# Substitutions in a minibinder against a RelE/ParE family toxin

The target is a RelE/ParE family toxin from a type II toxin-antitoxin system of Pseudomonadota. The binding site is mostly helical, mixes acidic and hydrophobic side chains, and includes a short stretch of strand.

Target sequence: MWTQGGRRGCRPTKSCAAFANASPPPRRPVRISVSSEAQADFDAALDWYLGELAFDAADRFADAFERALTQLQSFPEMGSIGRYRTRVFILPTFPYSLIYRVSPDSVRIIALAHHARRPGYWAGRR

Starting binder, 67 residues: DLIEEYREAVEEYKKKFLKSGSEEDIRKALYRIRAATKIKKKQADEETAKELSELYEEVKEEILKEQ

Here is the predicted structure of the unmutated complex.
């Protein structure tokens, strides 16, 4: 119900009707974008599953990736704080993490990192 | 623009996977194109997402007809 508390440092105006009607202005929908490098990361992972004819795993992987994008649109700061001004969201059940950055009205995925790769290989990505 | 990027990706996936025309190659290509479509739609506004869906169905039918 109340999604932001205390931001103004005090309570809203005395009018309960004003408070009920004056929920903070709707935030703009969070946009999501996937960098070309992150797209290539996803493509390579999916190619591996398809090359093994593991279509069921490929489906689950692609679905997990898409659900993660939706979750990050709703909760941009849910991932752990990472290096190089990034956040890290681990895909459930898969050995990959989304590496991303948050702006006021957007989330940008800059890498899909396999957990066996050297941490920070994405350091130059935008 | 997302539509242009999608068209380019579809052509690359067709080139990469439809080498022999085998049923396995076709399944891989369609699967990859479907996955790319979902990701592009996630980045798109409602109008563009609808256009991406229409393009996907067109490409899918074209590939399946070649069987």
């Amino acid at each position: 119900m109340w999604t932001q508390g205390g931001r103004r440092g005090c309570r809203p105006t005395k009018s309960c009707a004003a408070f009920a009607n004056a929920s903070p202005p709707p935030r703009r929908p969070v946009r999501i974008s996937v960098s070309s490098e992150a797209q290539a990361d996803f493509d390579a992972a999916l190619d591996w599953y398809l090359g093994e004819l593991a279509f069921d795993a490929a489906d689950r992987f692609a679905d997990a990736f898409e659900r993660a994008l939706t979750q990050l649109q709703s909760f941009p700061e849910m991932g752990s704080i990472g290096r190089y001004r990034t956040r890290v969201f681990i895909l459930p059940t898969f050995p990959y993490s989304l590496i991303y950055r948050v702006s006021p009205d957007s989330v940008r995925i800059i890498a899909l990192a396999h957990h066996a790769r050297r941490p920070g290989y994405w350091a130059g990505r935008r | 623009d997302l539509i242009e990027e999608y068209r380019e990706a579809v052509e690359e996936y067709k080139k990469k996977f439809l080498k022999s025309g085998s049923e396995e190659d076709i399944r891989k290509a369609l699967y990859r194109i479907r996955a790319a479509t979902k990701i592009k739609k996630k980045q798109a506004d409602e109008e563009t997402a609808k256009e991406l869906s229409e393009l996907y169905e067109e490409v899918k039918e074209e590939i399946l007809k070649e069987q």

All structures and binding effects described here are computed, not measured. Substitutions are always in the binder, and each trial is compared with the current lead, initially the starting design.

## Trial 1

Is the variant with p.Lys28Ile and p.Lys42Phe expected to bind less well than the current lead?

No, comparable binding is expected, and the current lead stays. On binder helix 2, Ile28 settles against target Leu50 and Phe55, which lysine only grazes. Phe42 adds contact with target Glu66 but loses a hydrogen bond to Thr70, so gains and losses may cancel.

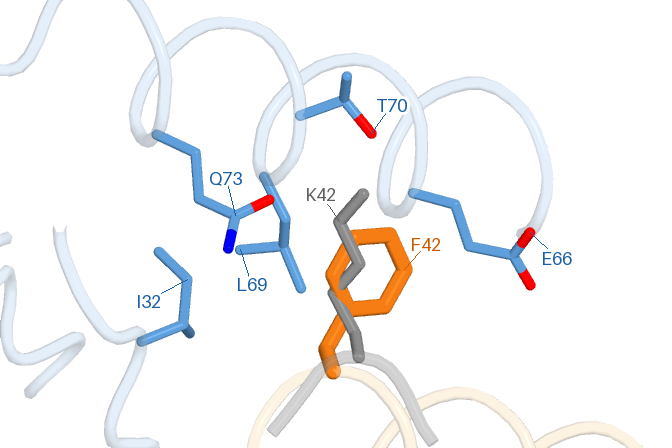
p.Lys42Phe beside target Glu66, Leu69 and Thr70, with the old side chain gray, the new one orange and target residues blue. Only one of the repeated predictions is pictured each time, with dashes for its possible hydrogen bonds; the description keeps to bonds found in a majority of the models.

## Trial 2

Should I expect p.Arg32Pro and p.Arg34Pro to boost binding?

No, expect a steep decline. In the current lead, Arg32 forms salt bridges with target Asp43 and Asp47, and Arg34 with target Asp59. The variant cannot be placed reliably on the target. Proline removes both charges and probably disrupts helix 2.

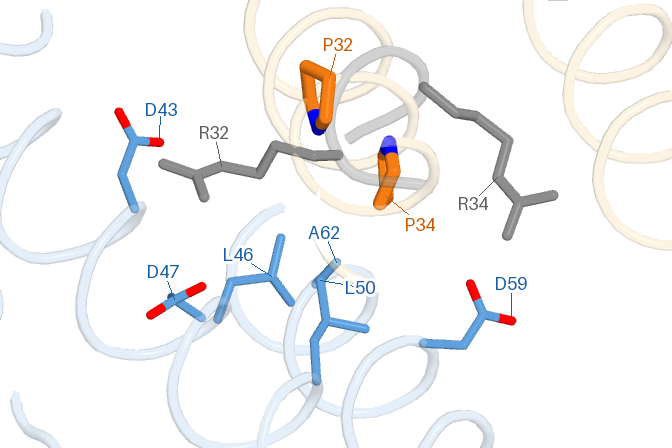
p.Arg32Pro and p.Arg34Pro with target Asp43, Asp47 and Asp59.

## Trial 3

What do p.Phe17Tyr, p.Lys28Phe and p.Lys38Arg do to the strength of the complex?

They are predicted to strengthen it, and all three carry forward. On binder helix 1, Tyr17 adds a hydroxyl and hydrogen-bonds to target Asp47. Phe28 turns glancing contacts into packing against target Leu53 and Phe55. Arg38 forms salt bridges with target Asp63 and Glu66, where lysine only rests against Glu66. Any of these could contribute.

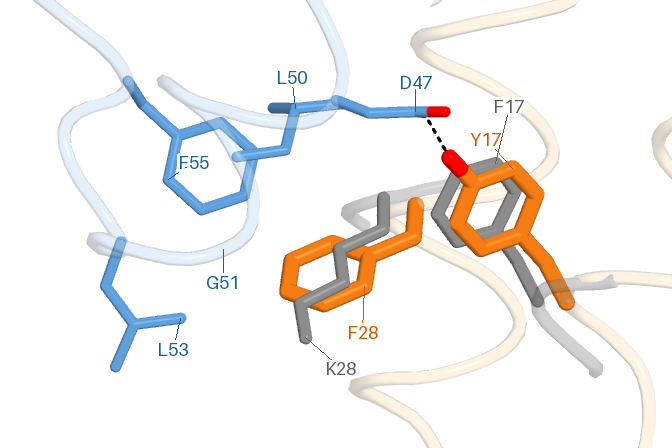
p.Lys28Phe and p.Phe17Tyr with target Asp47, Leu53 and Phe55.

## Trial 4

Is the variant with p.Tyr13Phe, p.Glu24Asp and p.Arg32Leu expected to bind less well than the current lead?

Yes, much weaker binding is predicted, and no dependable complex emerges. Phe13 lacks the hydroxyl that bonds to target Asp43, and Leu32 cannot replace arginine's salt bridges to target Asp43 and Asp47. Binder Glu24 only brushes target Leu53, so leaving these acids short of polar partners seems the likelier cause.

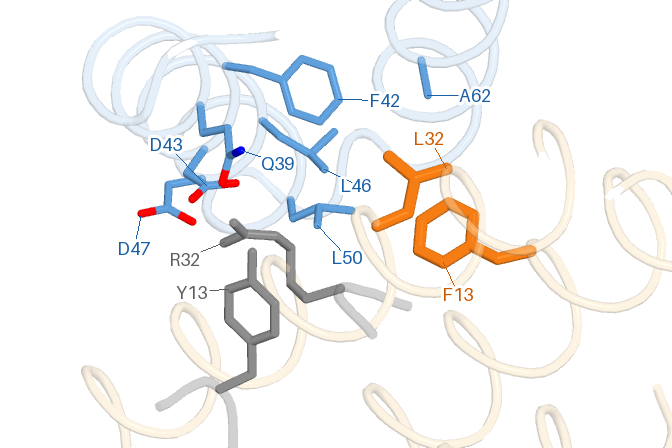
p.Arg32Leu and p.Tyr13Phe with target Asp43, Leu46 and Asp47.

## Trial 5

Should I expect p.Ile39Val and p.Gln43Met to boost binding?

No, expect little change, and neither is kept. Val39, like isoleucine, lies against target Phe42 and Phe65. Met43 gives up a hydrogen bond to the backbone of target Val34 but adds contact with Ile32. New hydrogen bonds elsewhere, to target Gln39 and Gln73, may help compensate.

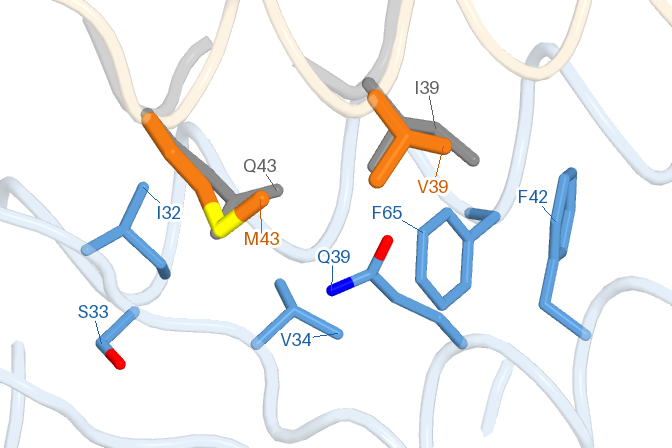
p.Gln43Met and p.Ile39Val with target Ile32, Val34, Phe42 and Phe65.

## Trial 6

What do p.Lys42Ile and p.Tyr56Phe do to the strength of the complex?

They strengthen the modelled complex and join the current lead. Ile42 keeps contact with target Glu66 and Leu69 while dropping the hydrogen bond to Thr70. A hydrophobic side chain may suit that leucine better. Phe56, on binder helix 3, has no lasting target contact, and the two effects are not separated here.

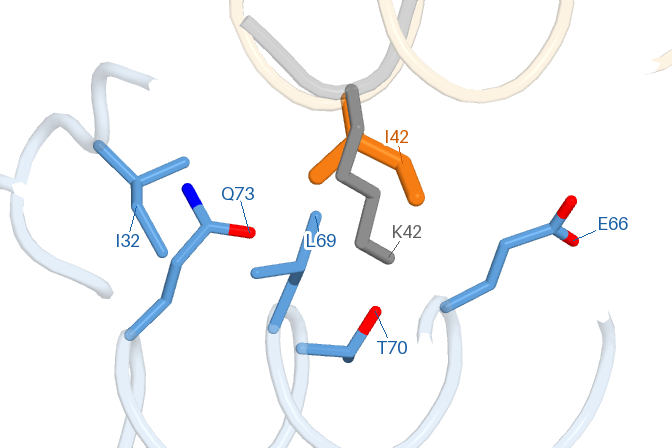
p.Lys42Ile with target Glu66, Leu69 and Thr70.

## Trial 7

Is the variant with p.Arg38His and p.Gln43Phe expected to bind less well than the current lead?

Yes, far weaker binding is expected, with no trustworthy bound arrangement. Histidine, shorter and mostly neutral, is unlikely to preserve the salt bridges to target Asp63 and Glu66. Phenylalanine's side chain cannot hydrogen-bond to target Val34 and may crowd the strand.

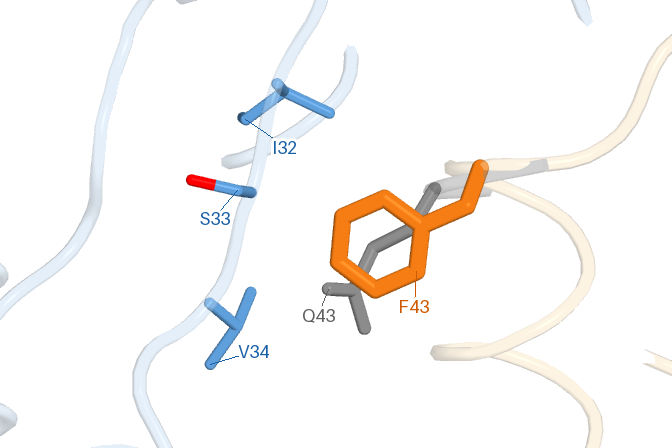
p.Gln43Phe with target Ile32, Ser33 and Val34.

## Trial 8

Should I expect p.Tyr31Val and p.Ile39Val to boost binding?

No, expect a large decline. Binder Tyr31 lies against target Leu46, Leu50 and Asp59, and hydrogen-bonds to Asp59 and the backbone of Ala58 and Asp59. Val31 reaches only Leu50. Since Val39 keeps its contacts and is tolerated in trial 5, the missing tyrosine is the probable cause.

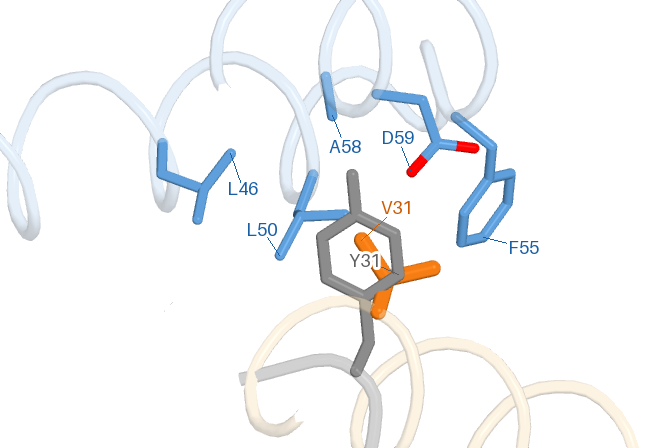
p.Tyr31Val with target Leu46, Leu50, Ala58 and Asp59.

## Trial 9

What do p.Lys16Ala and p.Gln43Arg do to the strength of the complex?

They are predicted to weaken it greatly, leaving the binder's placement uncertain. Ala16 cannot make lysine's salt bridge from helix 1 to target Asp47. Arg43 puts a longer, charged side chain where glutamine fits against the target strand. Either could be responsible.

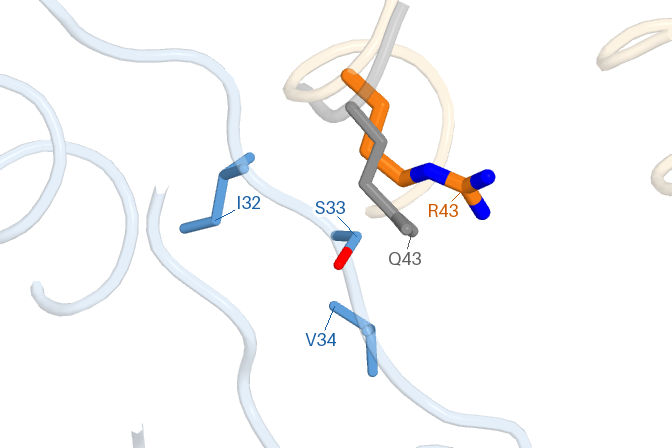
p.Gln43Arg with target Ile32, Ser33 and Val34.

## Trial 10

Is the variant with p.Lys16Ile and p.Arg38Lys expected to bind less well than the current lead?

Yes, a large loss is predicted. Ile16 loses the salt bridge to target Asp47. Lys38 still touches target Glu66 but pairs with neither it nor Asp63. Charge alone seems insufficient for that pairing, perhaps because arginine's broad tip spans two acids more easily.

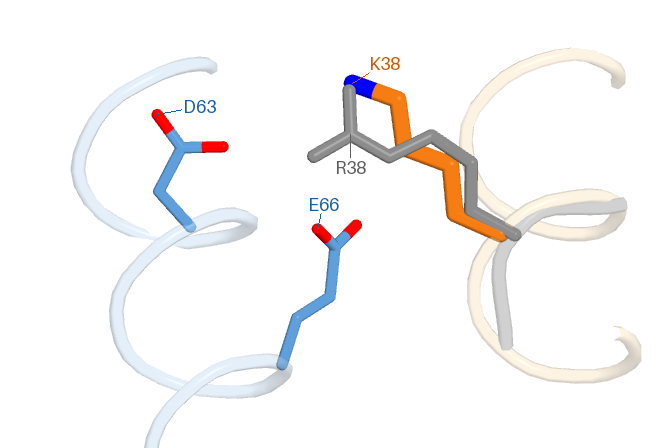
p.Arg38Lys with target Asp63 and Glu66.

## Trial 11

Should I expect p.Phe28Lys and p.Ile42Tyr to boost binding?

No, expect a decline. Lys28 only skims target Phe55, against which phenylalanine packs. Tyr42 gains hydrogen bonds to target Thr70 and the backbone of Glu66, yet the variant fares worse. The contacts do not settle whether lost packing or tyrosine's bulk is the cost.

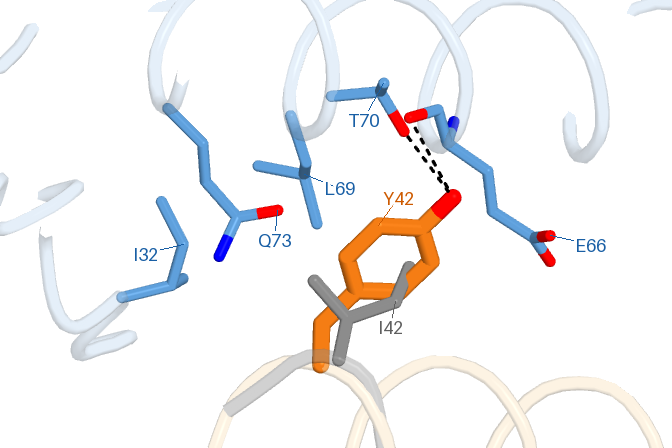
p.Ile42Tyr with target Glu66, Leu69 and Thr70.

## Trial 12

What do p.Tyr31Ile, p.Ile42Val and p.Gln43Glu do to the strength of the complex?

They sharply weaken the modelled complex. Ile31 touches target Leu50, Phe55 and Asp59 but makes none of tyrosine's hydrogen bonds. Val42 trades target Glu66 for Ile32, while Glu43 keeps the bond to target Val34 but packs only against Ser33. The loss of tyrosine echoes trial 8, though all three may matter.

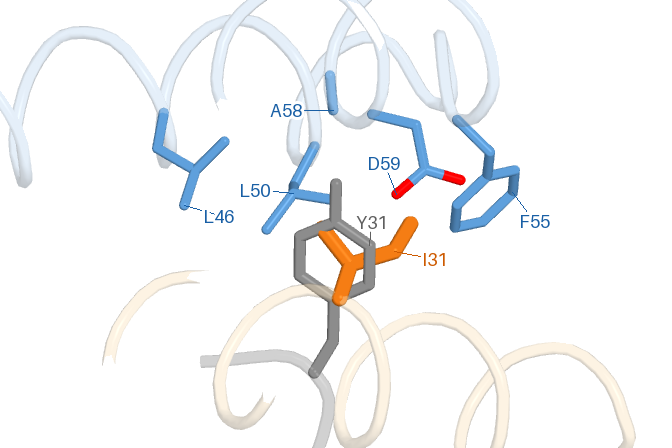
p.Tyr31Ile with target Leu50, Phe55 and Asp59.

## Trial 13

Is the variant with p.Glu24Asp and p.Tyr31His expected to bind less well than the current lead?

Yes, much weaker binding is predicted. His31 still hydrogen-bonds to target Asp59 but loses the backbone bonds and contact with Leu46. Asp24 loses only a faint touch on target Leu53. This suggests that a smaller polar ring cannot stand in for tyrosine, although Asp24 is not tested alone.

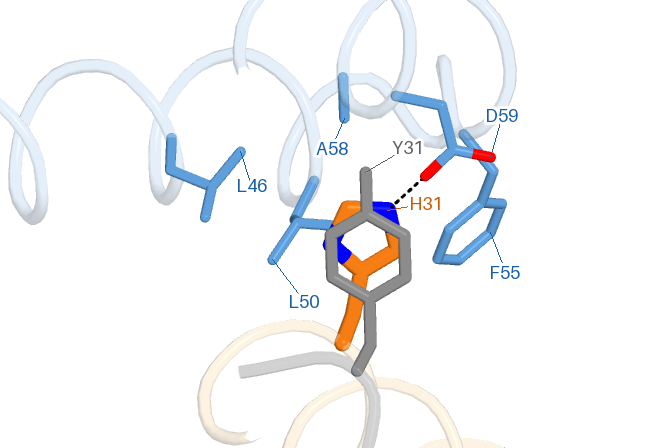
p.Tyr31His with target Leu46, Ala58 and Asp59.

## Trial 14

Should I expect p.Phe28Lys and p.Arg32Gln to boost binding?

Yes, a boost is predicted, and both carry forward. Gln32 gives up arginine's salt bridges but hydrogen-bonds to the backbone of target Asp43 and stays against Leu46. Lys28 now packs against target Leu50 and Phe55, and binder Arg34 pairs with target Asp59. Lys28 also appears in the trial 11 variant, which fares worse, so the gain may come from Gln32 or from the combination.

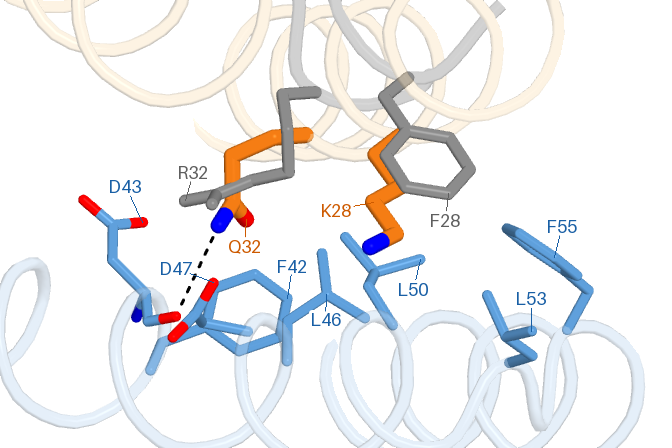
p.Arg32Gln and p.Phe28Lys with target Asp43, Leu46, Leu50 and Phe55.

## Trial 15

What do p.Lys16Arg, p.Lys28Val and p.Arg38Tyr do to the strength of the complex?

They are computed to weaken it severely. Arg16, though still positive, loses the salt bridge to target Asp47. Tyr38 bonds to the backbone of target Glu66 but forfeits the bridges to Asp63 and Glu66. Val28 preserves lysine's packing, which points to the lost charge pairs as the likely cause.

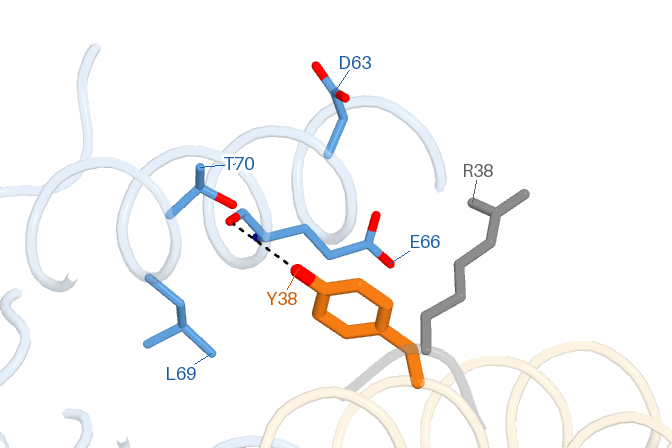
p.Arg38Tyr with target Asp63 and Glu66.

## Trial 16

Is the variant with p.Glu24Pro and p.Phe56Tyr expected to bind less well than the current lead?

No, comparable binding is expected, and the current lead stays. Pro24 loosens contact with target Leu53 but sits near the start of helix 2, where proline is often tolerated. Position 56 still makes no lasting target contact. Binder Arg38 loses its bridge to target Glu66 without evident cost.

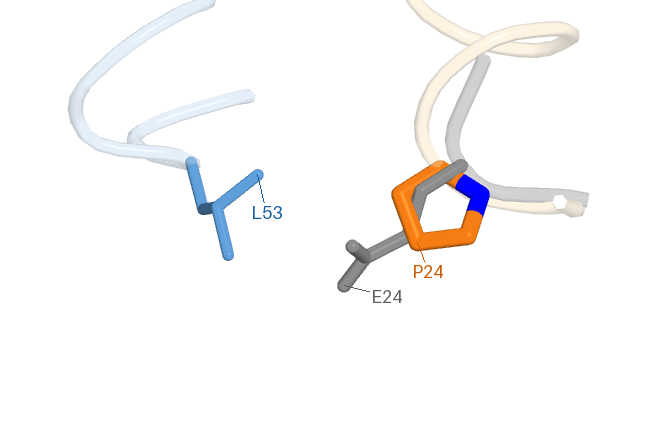
p.Glu24Pro with target Leu53.

## Which design ranks highest?

The trial 14 variant does, with predicted binding far better than the starting design's. It carries p.Phe17Tyr, p.Arg32Gln, p.Lys38Arg, p.Lys42Ile and p.Tyr56Phe, with position 28 back to lysine.

Final binder: DLIEEYREAVEEYKKKYLKSGSEEDIRKALYQIRAATRIKKIQADEETAKELSELFEEVKEEILKEQ

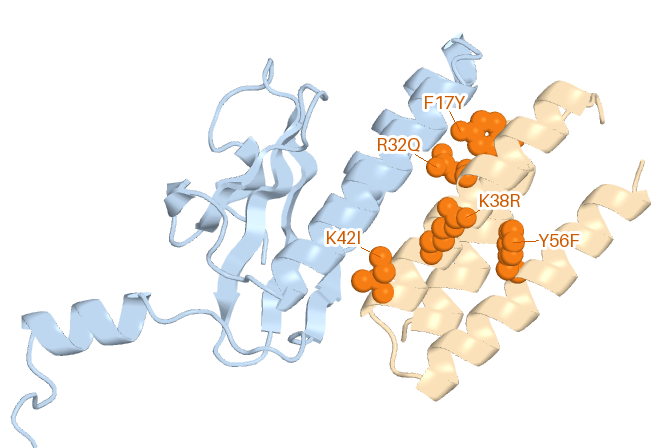
The whole final complex, with the target pale blue, the binder pale orange and side chains that differ from the start as orange spheres.

## What does this target want from a binder?

The predictions favor a helix that covers the target's hydrophobic residues while supplying partners for the surrounding acids. On binder helix 2, they favor Tyr31 against target Leu50 and Asp59, and Arg38 by target Asp63 and Glu66. At binder position 32, polar glutamine suits target Asp43, at least alongside binder Lys28. On helix 1, Tyr13 partners target Asp43, while Lys16 and Tyr17 partner target Asp47.

For packing, the predictions favor isoleucine or valine at binder position 39, against target Phe42 and Phe65, and isoleucine at 42, against target Leu69. Glutamine or methionine at 43 fits the target strand.

They disfavor prolines in the middle of helix 2, smaller residues at 31, leucine at 32, phenylalanine or arginine at 43, and replacement of binder Lys16 or Arg38. Because every trial combines substitutions, each of these preferences remains an inference.